# Mutating a minibinder against Cas2

The target was the CRISPR-associated protein Cas2 from Hyphomicrobiales.

Target sequence: MAVYIVSYDLRAPGRDYSTLYARLGQWKAVRGLESVWFINWDTTPVKIRDDLRQYVDANDLLFVAELKGPSAWSGLYGNAAQMLVTWIDNGSR

Starting binder sequence: SLFSINETIKLSKNGKPVVDLTAKLKDPNPKAKTYRIELIAQFFDKEKIEMLGALHMTVFVDKKAKNLKKIFEKEYKKFKKKAIKKLKKLQ

Predicted structure:
Amino acid sequence: MAVYIVSYDLRAPGRDYSTLYARLGQWKAVRGLESVWFINWDTTPVKIRDDLRQYVDANDLLFVAELKGPSAWSGLYGNAAQMLVTWIDNGSR
Amino acid sequence: SLFSINETIKLSKNGKPVVDLTAKLKDPNPKAKTYRIELIAQFFDKEKIEMLGALHMTVFVDKKAKNLKKIFEKEYKKFKKKAIKKLKKLQ
Repeated sequence: MAVYIVSYDLRAPGRDYSTLYARLGQWKAVRGLESVWFINWDTTPVKIRDDLRQYVDANDLLFVAELKGPSAWSGLYGNAAQMLVTWIDNGSR
Repeated sequence: SLFSINETIKLSKNGKPVVDLTAKLKDPNPKAKTYRIELIAQFFDKEKIEMLGALHMTVFVDKKAKNLKKIFEKEYKKFKKKAIKKLKKLQ
């Protein structure tokens, strides 16, 4: 189990990204910022990217990275901070 | 995004399920004919620190439309009602 950051820039005119959001839901991703989500899963950044790429346009941008070190933030949407702290604490034990 | 709303709702002070609502009106591309409104609700159990589910909705608004902020707020209110209904079922 590791914690991943997923970020995107969605630019396709007229595209409904509901399928992307549904797939993030299947990953149990938590939205922390406008275009930033966190995933806690036994996987790799390449596997997440390749999976999510199917739900975006060719000109859309995706970024995926594993959190391996300390993290810091000043505010996250809703309950994302509580989820993220829990996942990081479980990994640091 | 041109407009955004972020809100967390719980039905009681000690209620376990909460919903995080985000809504954004974005211009996806300068050449696009429409703005995109993206609405997402995520449901959590605050005690178990667990994701309970989500709702998603997308609305396209013609760039020639008048009163974009009013349209955005109307769509948000409609979506919020759906989210509150689901939150009540999770309680």

All structures and outcomes here were computed, not measured.

## Strands facing target A29–R31 and G78–T86

Candidate 1 placed D20N (strand 2) and E50R (strand 4) in the starting design and shifted predicted binding unfavorably. Binder D20 had rested against target G78 and N79, hydrogen-bonding to the backbone and side chain of N79, while binder E50 only grazed target M83. The variant had no reliable pose, and neither mutation could be blamed alone. The start remained the working design.

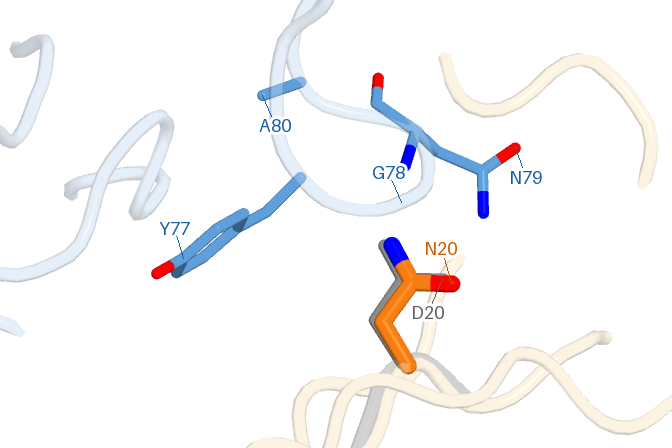
D20N overlaid on the earlier pose, with the old side chain gray, the new one orange, and target Y77, G78, N79 and A80 blue. The close-ups each come from a single predicted structure, whose polar contacts are dashed; a bond that most other predictions lack is treated as absent in the text.

Candidate 2, V18A (strand 2) with M51S (strand 4), made the binder less sticky in the model and was dropped. Binder V18 had brushed target N79, and M51 had lightly touched target A29, V30 and M83. Losing hydrophobic bulk may have mattered, but the new pose was too uncertain to tell.

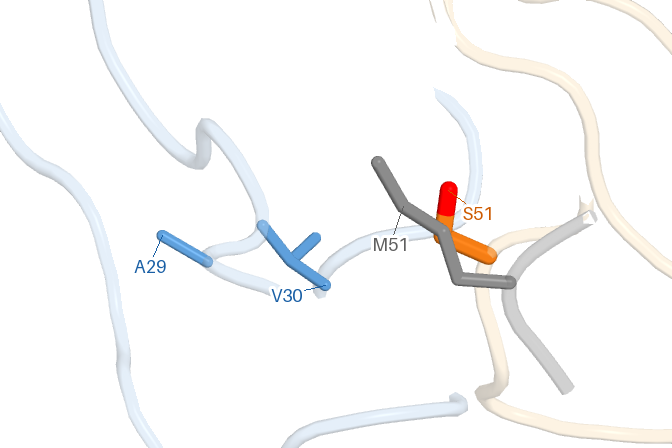
M51S overlaid on the earlier pose, near target A29 and V30.

Candidate 3, I49T in strand 4, seemed to diminish predicted affinity and was not kept. The isoleucine had lain against Q82, M83 and T86 on a target helix. No dependable pose emerged, but the smaller, more polar threonine plausibly suited that patch less well.

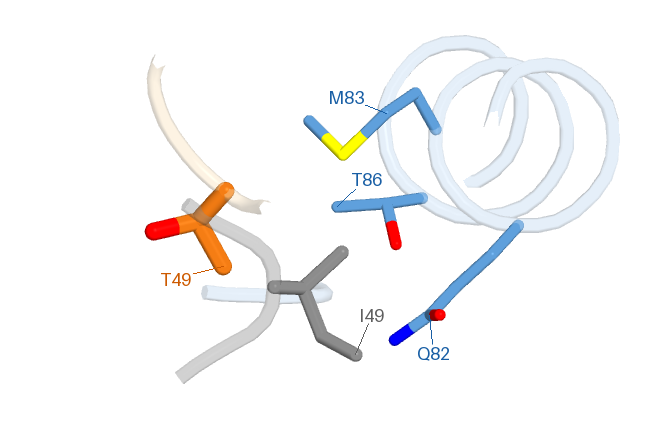
I49T beside target Q82, M83 and T86.

For candidate 4, Q42N in strand 3, the computed change in binding was a decrease. The glutamine had hydrogen-bonded to the target backbone at A29 and R31. Asparagine offers the same amide on a chain one carbon shorter and may have fallen short, though the variant could not be placed with confidence. Q42 stayed.

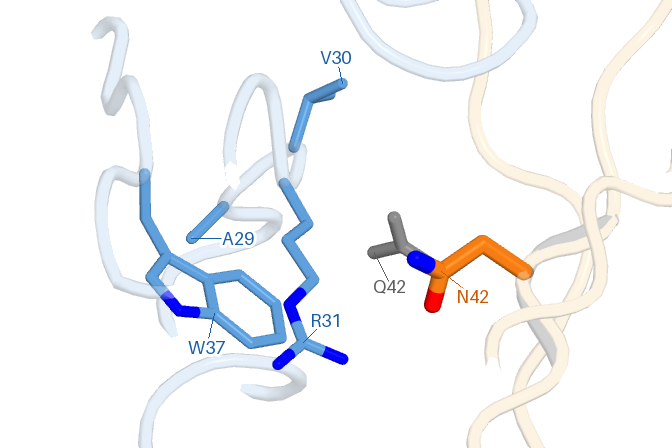
Q42N overlaid on the earlier pose, with target A29, V30, R31 and W37.

Candidate 5, D20E alone, was expected to lower affinity and was set aside. Its pose was unreliable. Because the charge was preserved, the loss suggested that the hydrogen bonds to target N79 depended on aspartate's shorter reach.

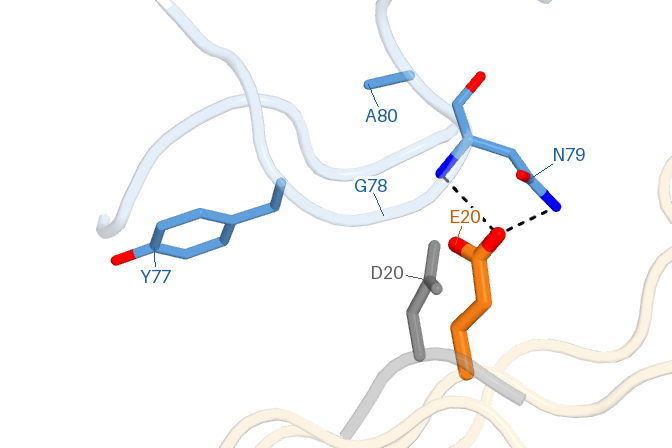
D20E beside target Y77, G78, N79 and A80.

## The patch at target Y21 and W37

Candidate 6 carried A54M in strand 4, and the computed verdict was strongly beneficial. Alanine had made no steady target contact, whereas methionine settled against target Y21, G25 and W37. Its long, flexible, nonpolar chain probably filled space beside the two aromatic rings. Elsewhere, binder S1 gained a hydrogen bond to target E34, and binder N29 one to the backbone of target R11. This became the working design.

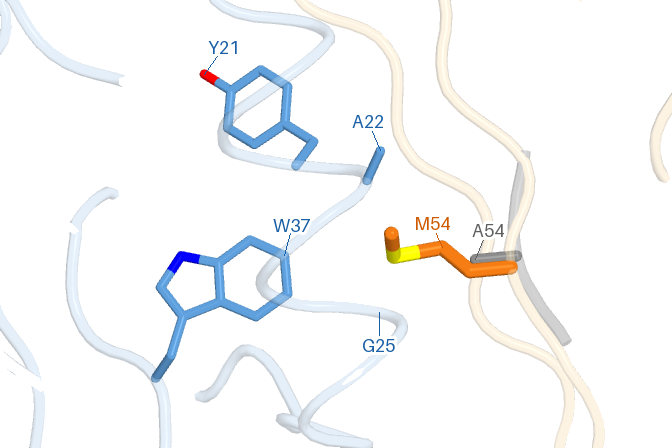
A54M with target Y21, A22, G25 and W37.

## Around the target's Y77–N79 loop

Candidate 7 put S1R (N-terminus), D20Y and E38Y (strand 3) into the working design and shifted predicted binding sharply for the worse. All three original residues had made hydrogen bonds: S1 to target E34, D20 to target N79, and E38 to target Y21. Bulkier replacements may have disrupted these, but no trustworthy pose was obtained and the effects could not be separated. None was kept.

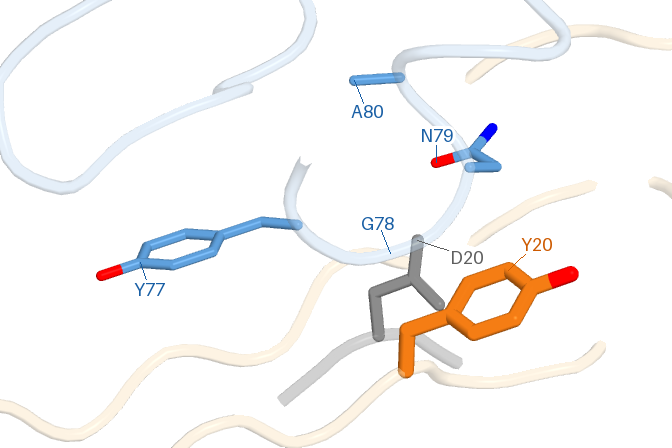
D20Y beside target Y77, G78, N79 and A80.

Candidate 8, F44Y in strand 3, rendered the modelled binder far less sticky and was discarded. Phenylalanine had nestled among target V30, N79 and M83. Tyrosine adds only a hydroxyl, so the site probably lacked room or a polar partner for it, although the variant's pose was uncertain.

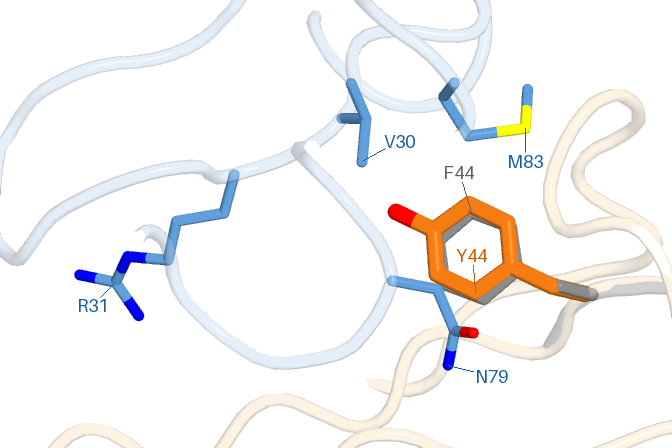
F44Y overlaid on the earlier pose, with target V30, R31, N79 and M83.

Candidate 9, N6E (strand 1) with K24Y (strand 2), appeared to enhance predicted affinity. Binder E6 kept the contact with target Y77 and added a hydrogen bond to it. Binder K24 had held a positive charge near target R31; tyrosine instead lay against that arginine, still touching target E34 and hydrogen-bonding to Y77. Relief of repulsion may have helped, although binder K26 now sat near target R31. Binder P28 also met target R11, while T22 lost contact with target Y77 and T58 its hydrogen bond to target S18. Both mutations were carried forward.

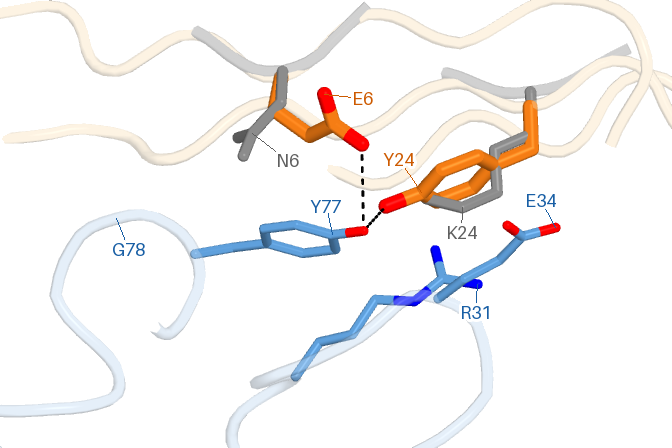
K24Y and N6E with target R31, E34, Y77 and G78.

## Target helix Q82–T86 and the interface loops

For candidate 10, I49L, the computed change in binding was essentially none, so I49 stayed. Isoleucine had pressed against target Q82 and T86, while leucine only skimmed those residues and M83. Together with the earlier threonine result, this suggested that a sizeable nonpolar side chain mattered more than its exact fit.

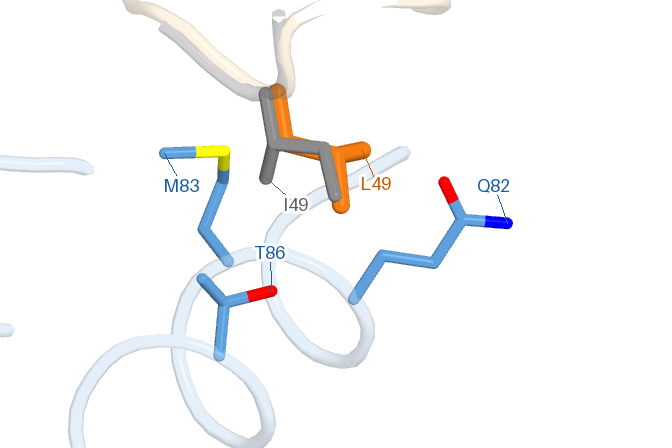
I49L beside target Q82, M83 and T86.

Candidate 11, N29T in a binder loop, was expected to leave affinity about intact and was not adopted. Asparagine's contact with target P13 gave way to glancing contacts with R11 and P13. Binder T58 regained its hydrogen bond to target S18, perhaps offsetting that loss.

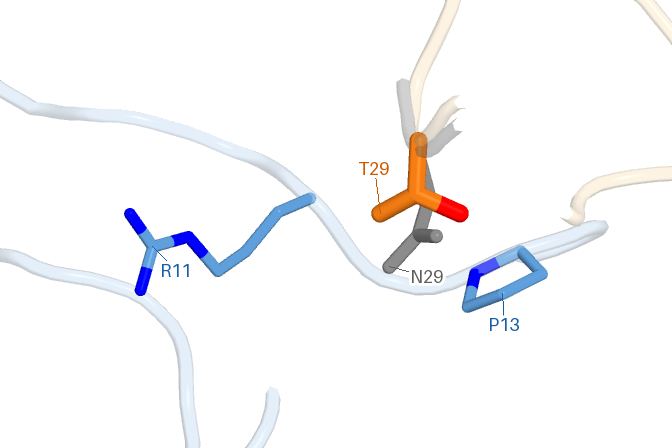
N29T near target R11 and P13.

Candidate 12 combined T8N (strand 1) with D20L, and the predicted verdict was detrimental. Binder position 8 only grazed target G78 and N79 either way. Leucine lay against target Y77 and G78 but could not replace aspartate's hydrogen bonds to N79, and binder K46 lost its bond to that residue too. New packing by binder T22, Q42 and M51 apparently did not compensate, and the pair was dropped.

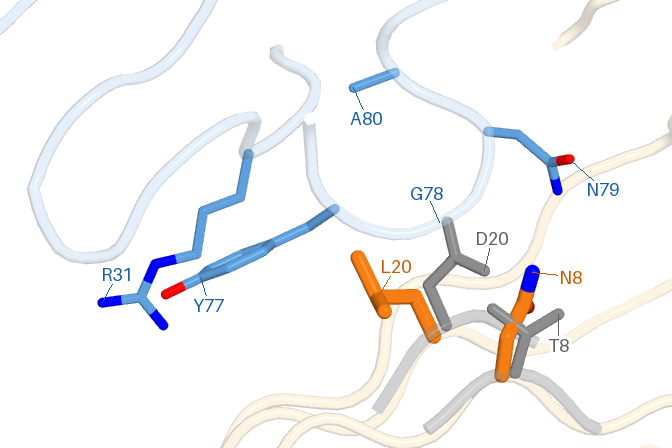
D20L and T8N with target R31, Y77, G78, N79 and A80.

Candidate 13 brought K26Y (strand 2), T58K and F60Q (both strand 4) into the working design and shifted predicted binding very unfavorably. Binder position 26 traded a salt bridge with target E34 for a faint touch on L10. Binder T58 had hydrogen-bonded to target D16, which lysine scarcely contacted despite its complementary charge. Binder F60 had covered target G14, R15 and D16, whereas glutamine just brushed G14. Binder E38 also lost its bonds to target Y21 and R31. These losses seemingly outweighed new hydrogen bonds from binder R36 to the target backbone, and nothing was retained.

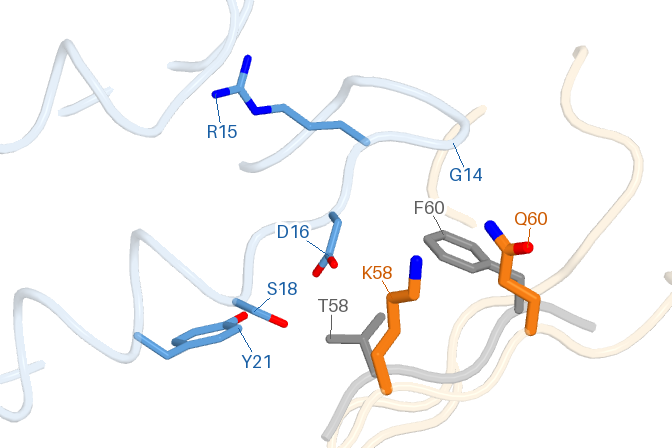
F60Q and T58K with target G14, R15, D16, S18 and Y21.

## Target tyrosines Y77, Y17 and Y21

Candidate 14, E6L, left the modelled binder about as sticky as before. Leucine still leaned on target Y77 without the hydrogen bond, while binder P28 and N29 lost contact with target R11 and P13. That hydrogen bond therefore looked dispensable, though E6 remained in the working design.

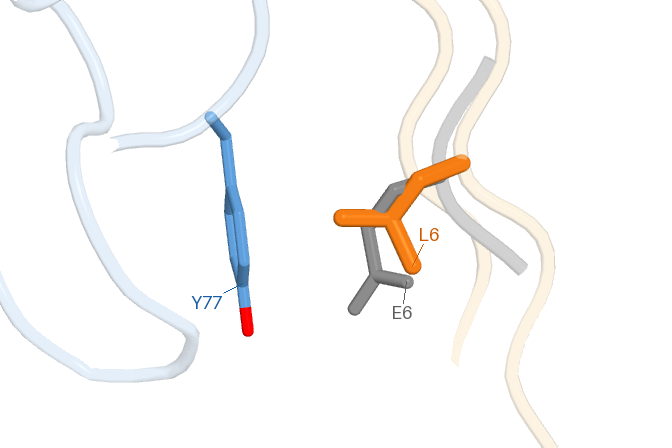
E6L beside target Y77.

Candidate 15, R36W with E38Y in strand 3, seemed to diminish predicted affinity greatly and was rejected. Tryptophan contacted target A12, P13 and Y17 but gave up arginine's hydrogen bond to the L10 backbone. Binder Y38 still touched target Y21, without glutamate's hydrogen bond to it or its salt bridge to target R31. Several other contacts rearranged as well. Aromatic bulk appeared a poor substitute for these polar links.

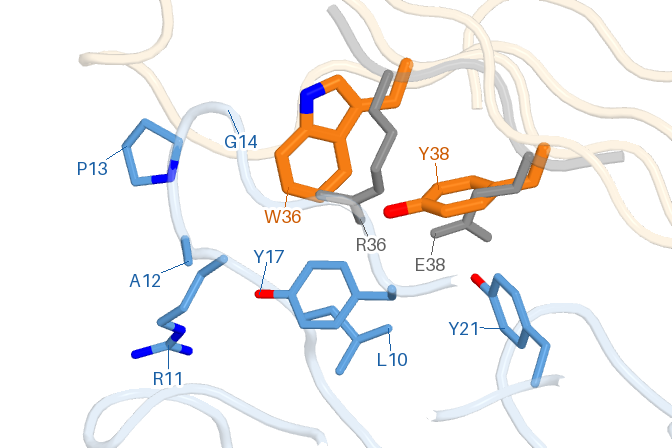
R36W and E38Y with target L10 through G14, Y17 and Y21.

For candidate 16, comprising E6A, Y24S and M54F, the computed change in binding was a decrease. Binder A6 still touched target Y77, and F54 met the same target residues as methionine. Serine, however, barely reached target E34 and lost tyrosine's contacts with R31 and Y77, while binder E38 lost its salt bridge. Removing the ring at position 24 was the likeliest cause, though it was not isolated. The working design stood.

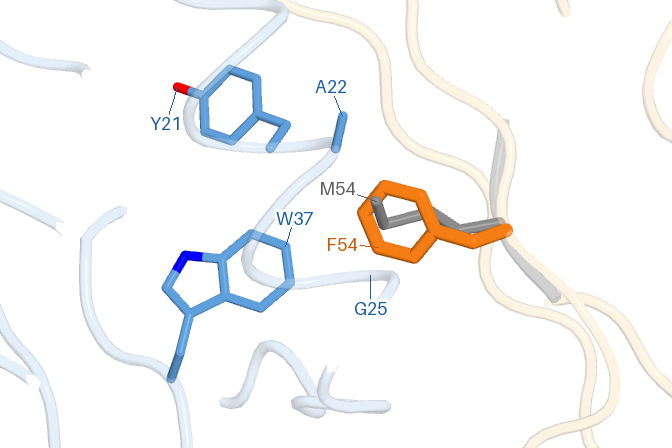
M54F with target Y21, A22, G25 and W37.

## Target loops at K28 and R11

Candidate 17, V18A and M51S again, now in the current working design, was expected to lower affinity and was not kept. Binder position 18 lost its light touch on target N79. Binder M51 had rested on target K28, whereas serine only grazed M83. The pair had now fared worse in two backgrounds, suggesting that at least one of these side chains supported the interface or the binder's sheet.

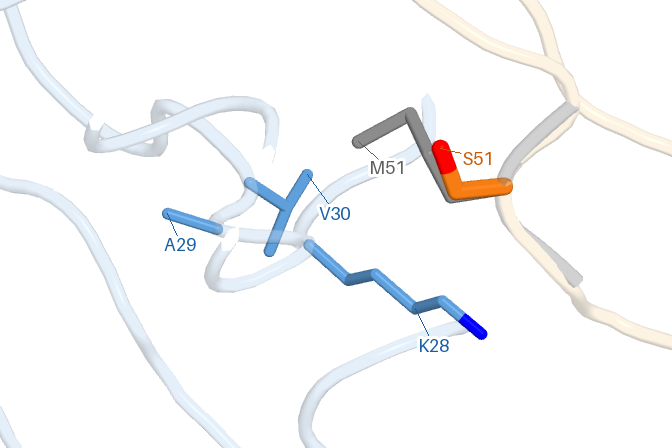
M51S near target K28, A29 and V30.

Candidate 18 joined N29T with M57K (strand 4) and K86E (the binder's helix), and the computed verdict was beneficial. Binder T29 lay against target R11 where asparagine had met P13, and T58 recovered its hydrogen bond to target S18. Binder positions 57 and 86 had no steady target contact before or after. Since N29T alone had made little difference, the contacts did not explain the gain. All three mutations were carried forward.

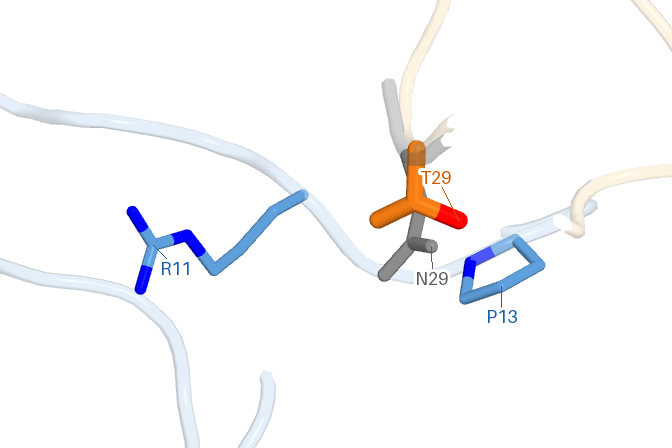
N29T with target R11 and P13.

## The whole interface

Candidate 18 was the best design overall, carrying N6E, K24Y, N29T, A54M, M57K and K86E. Its predicted binding was far better than that of the start, and its interface was modelled with confidence.

Final binder sequence: SLFSIEETIKLSKNGKPVVDLTAYLKDPTPKAKTYRIELIAQFFDKEKIEMLGMLHKTVFVDKKAKNLKKIFEKEYKKFKKKAIKELKKLQ

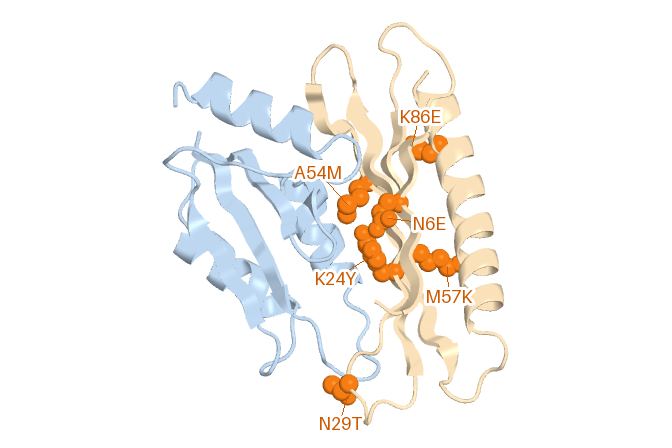
The final complex, with the target pale blue, the binder pale orange, and side chains that differ from the start as orange spheres.

The predictions favored nonpolar side chains at several binder positions. The clearest gain came from methionine at 54, against target Y21, G25 and W37. They also favored phenylalanine at 44 beside target V30 and M83, and isoleucine or leucine at 49 by target Q82 and T86. Tyrosine at 24, spanning target R31, E34 and Y77, was supported only by combined mutations, while position 6 accepted either glutamate or leucine.

Among polar binder residues, the predictions favored exact reach: aspartate at 20 for target N79, and glutamine at 42 for the target backbone at A29 and R31. Combined mutations also argued for keeping binder K26 by target E34, R36 by target L10 and Y17, E38 by target Y21 and R31, and T58 and F60 along target G14–S18.

The predictions disfavored adding a hydroxyl at binder position 44, placing threonine at 49, lengthening D20, shortening Q42, shrinking V18 and M51 together, and exchanging charged interface residues in groups for aromatic ones, as at 36 and 38.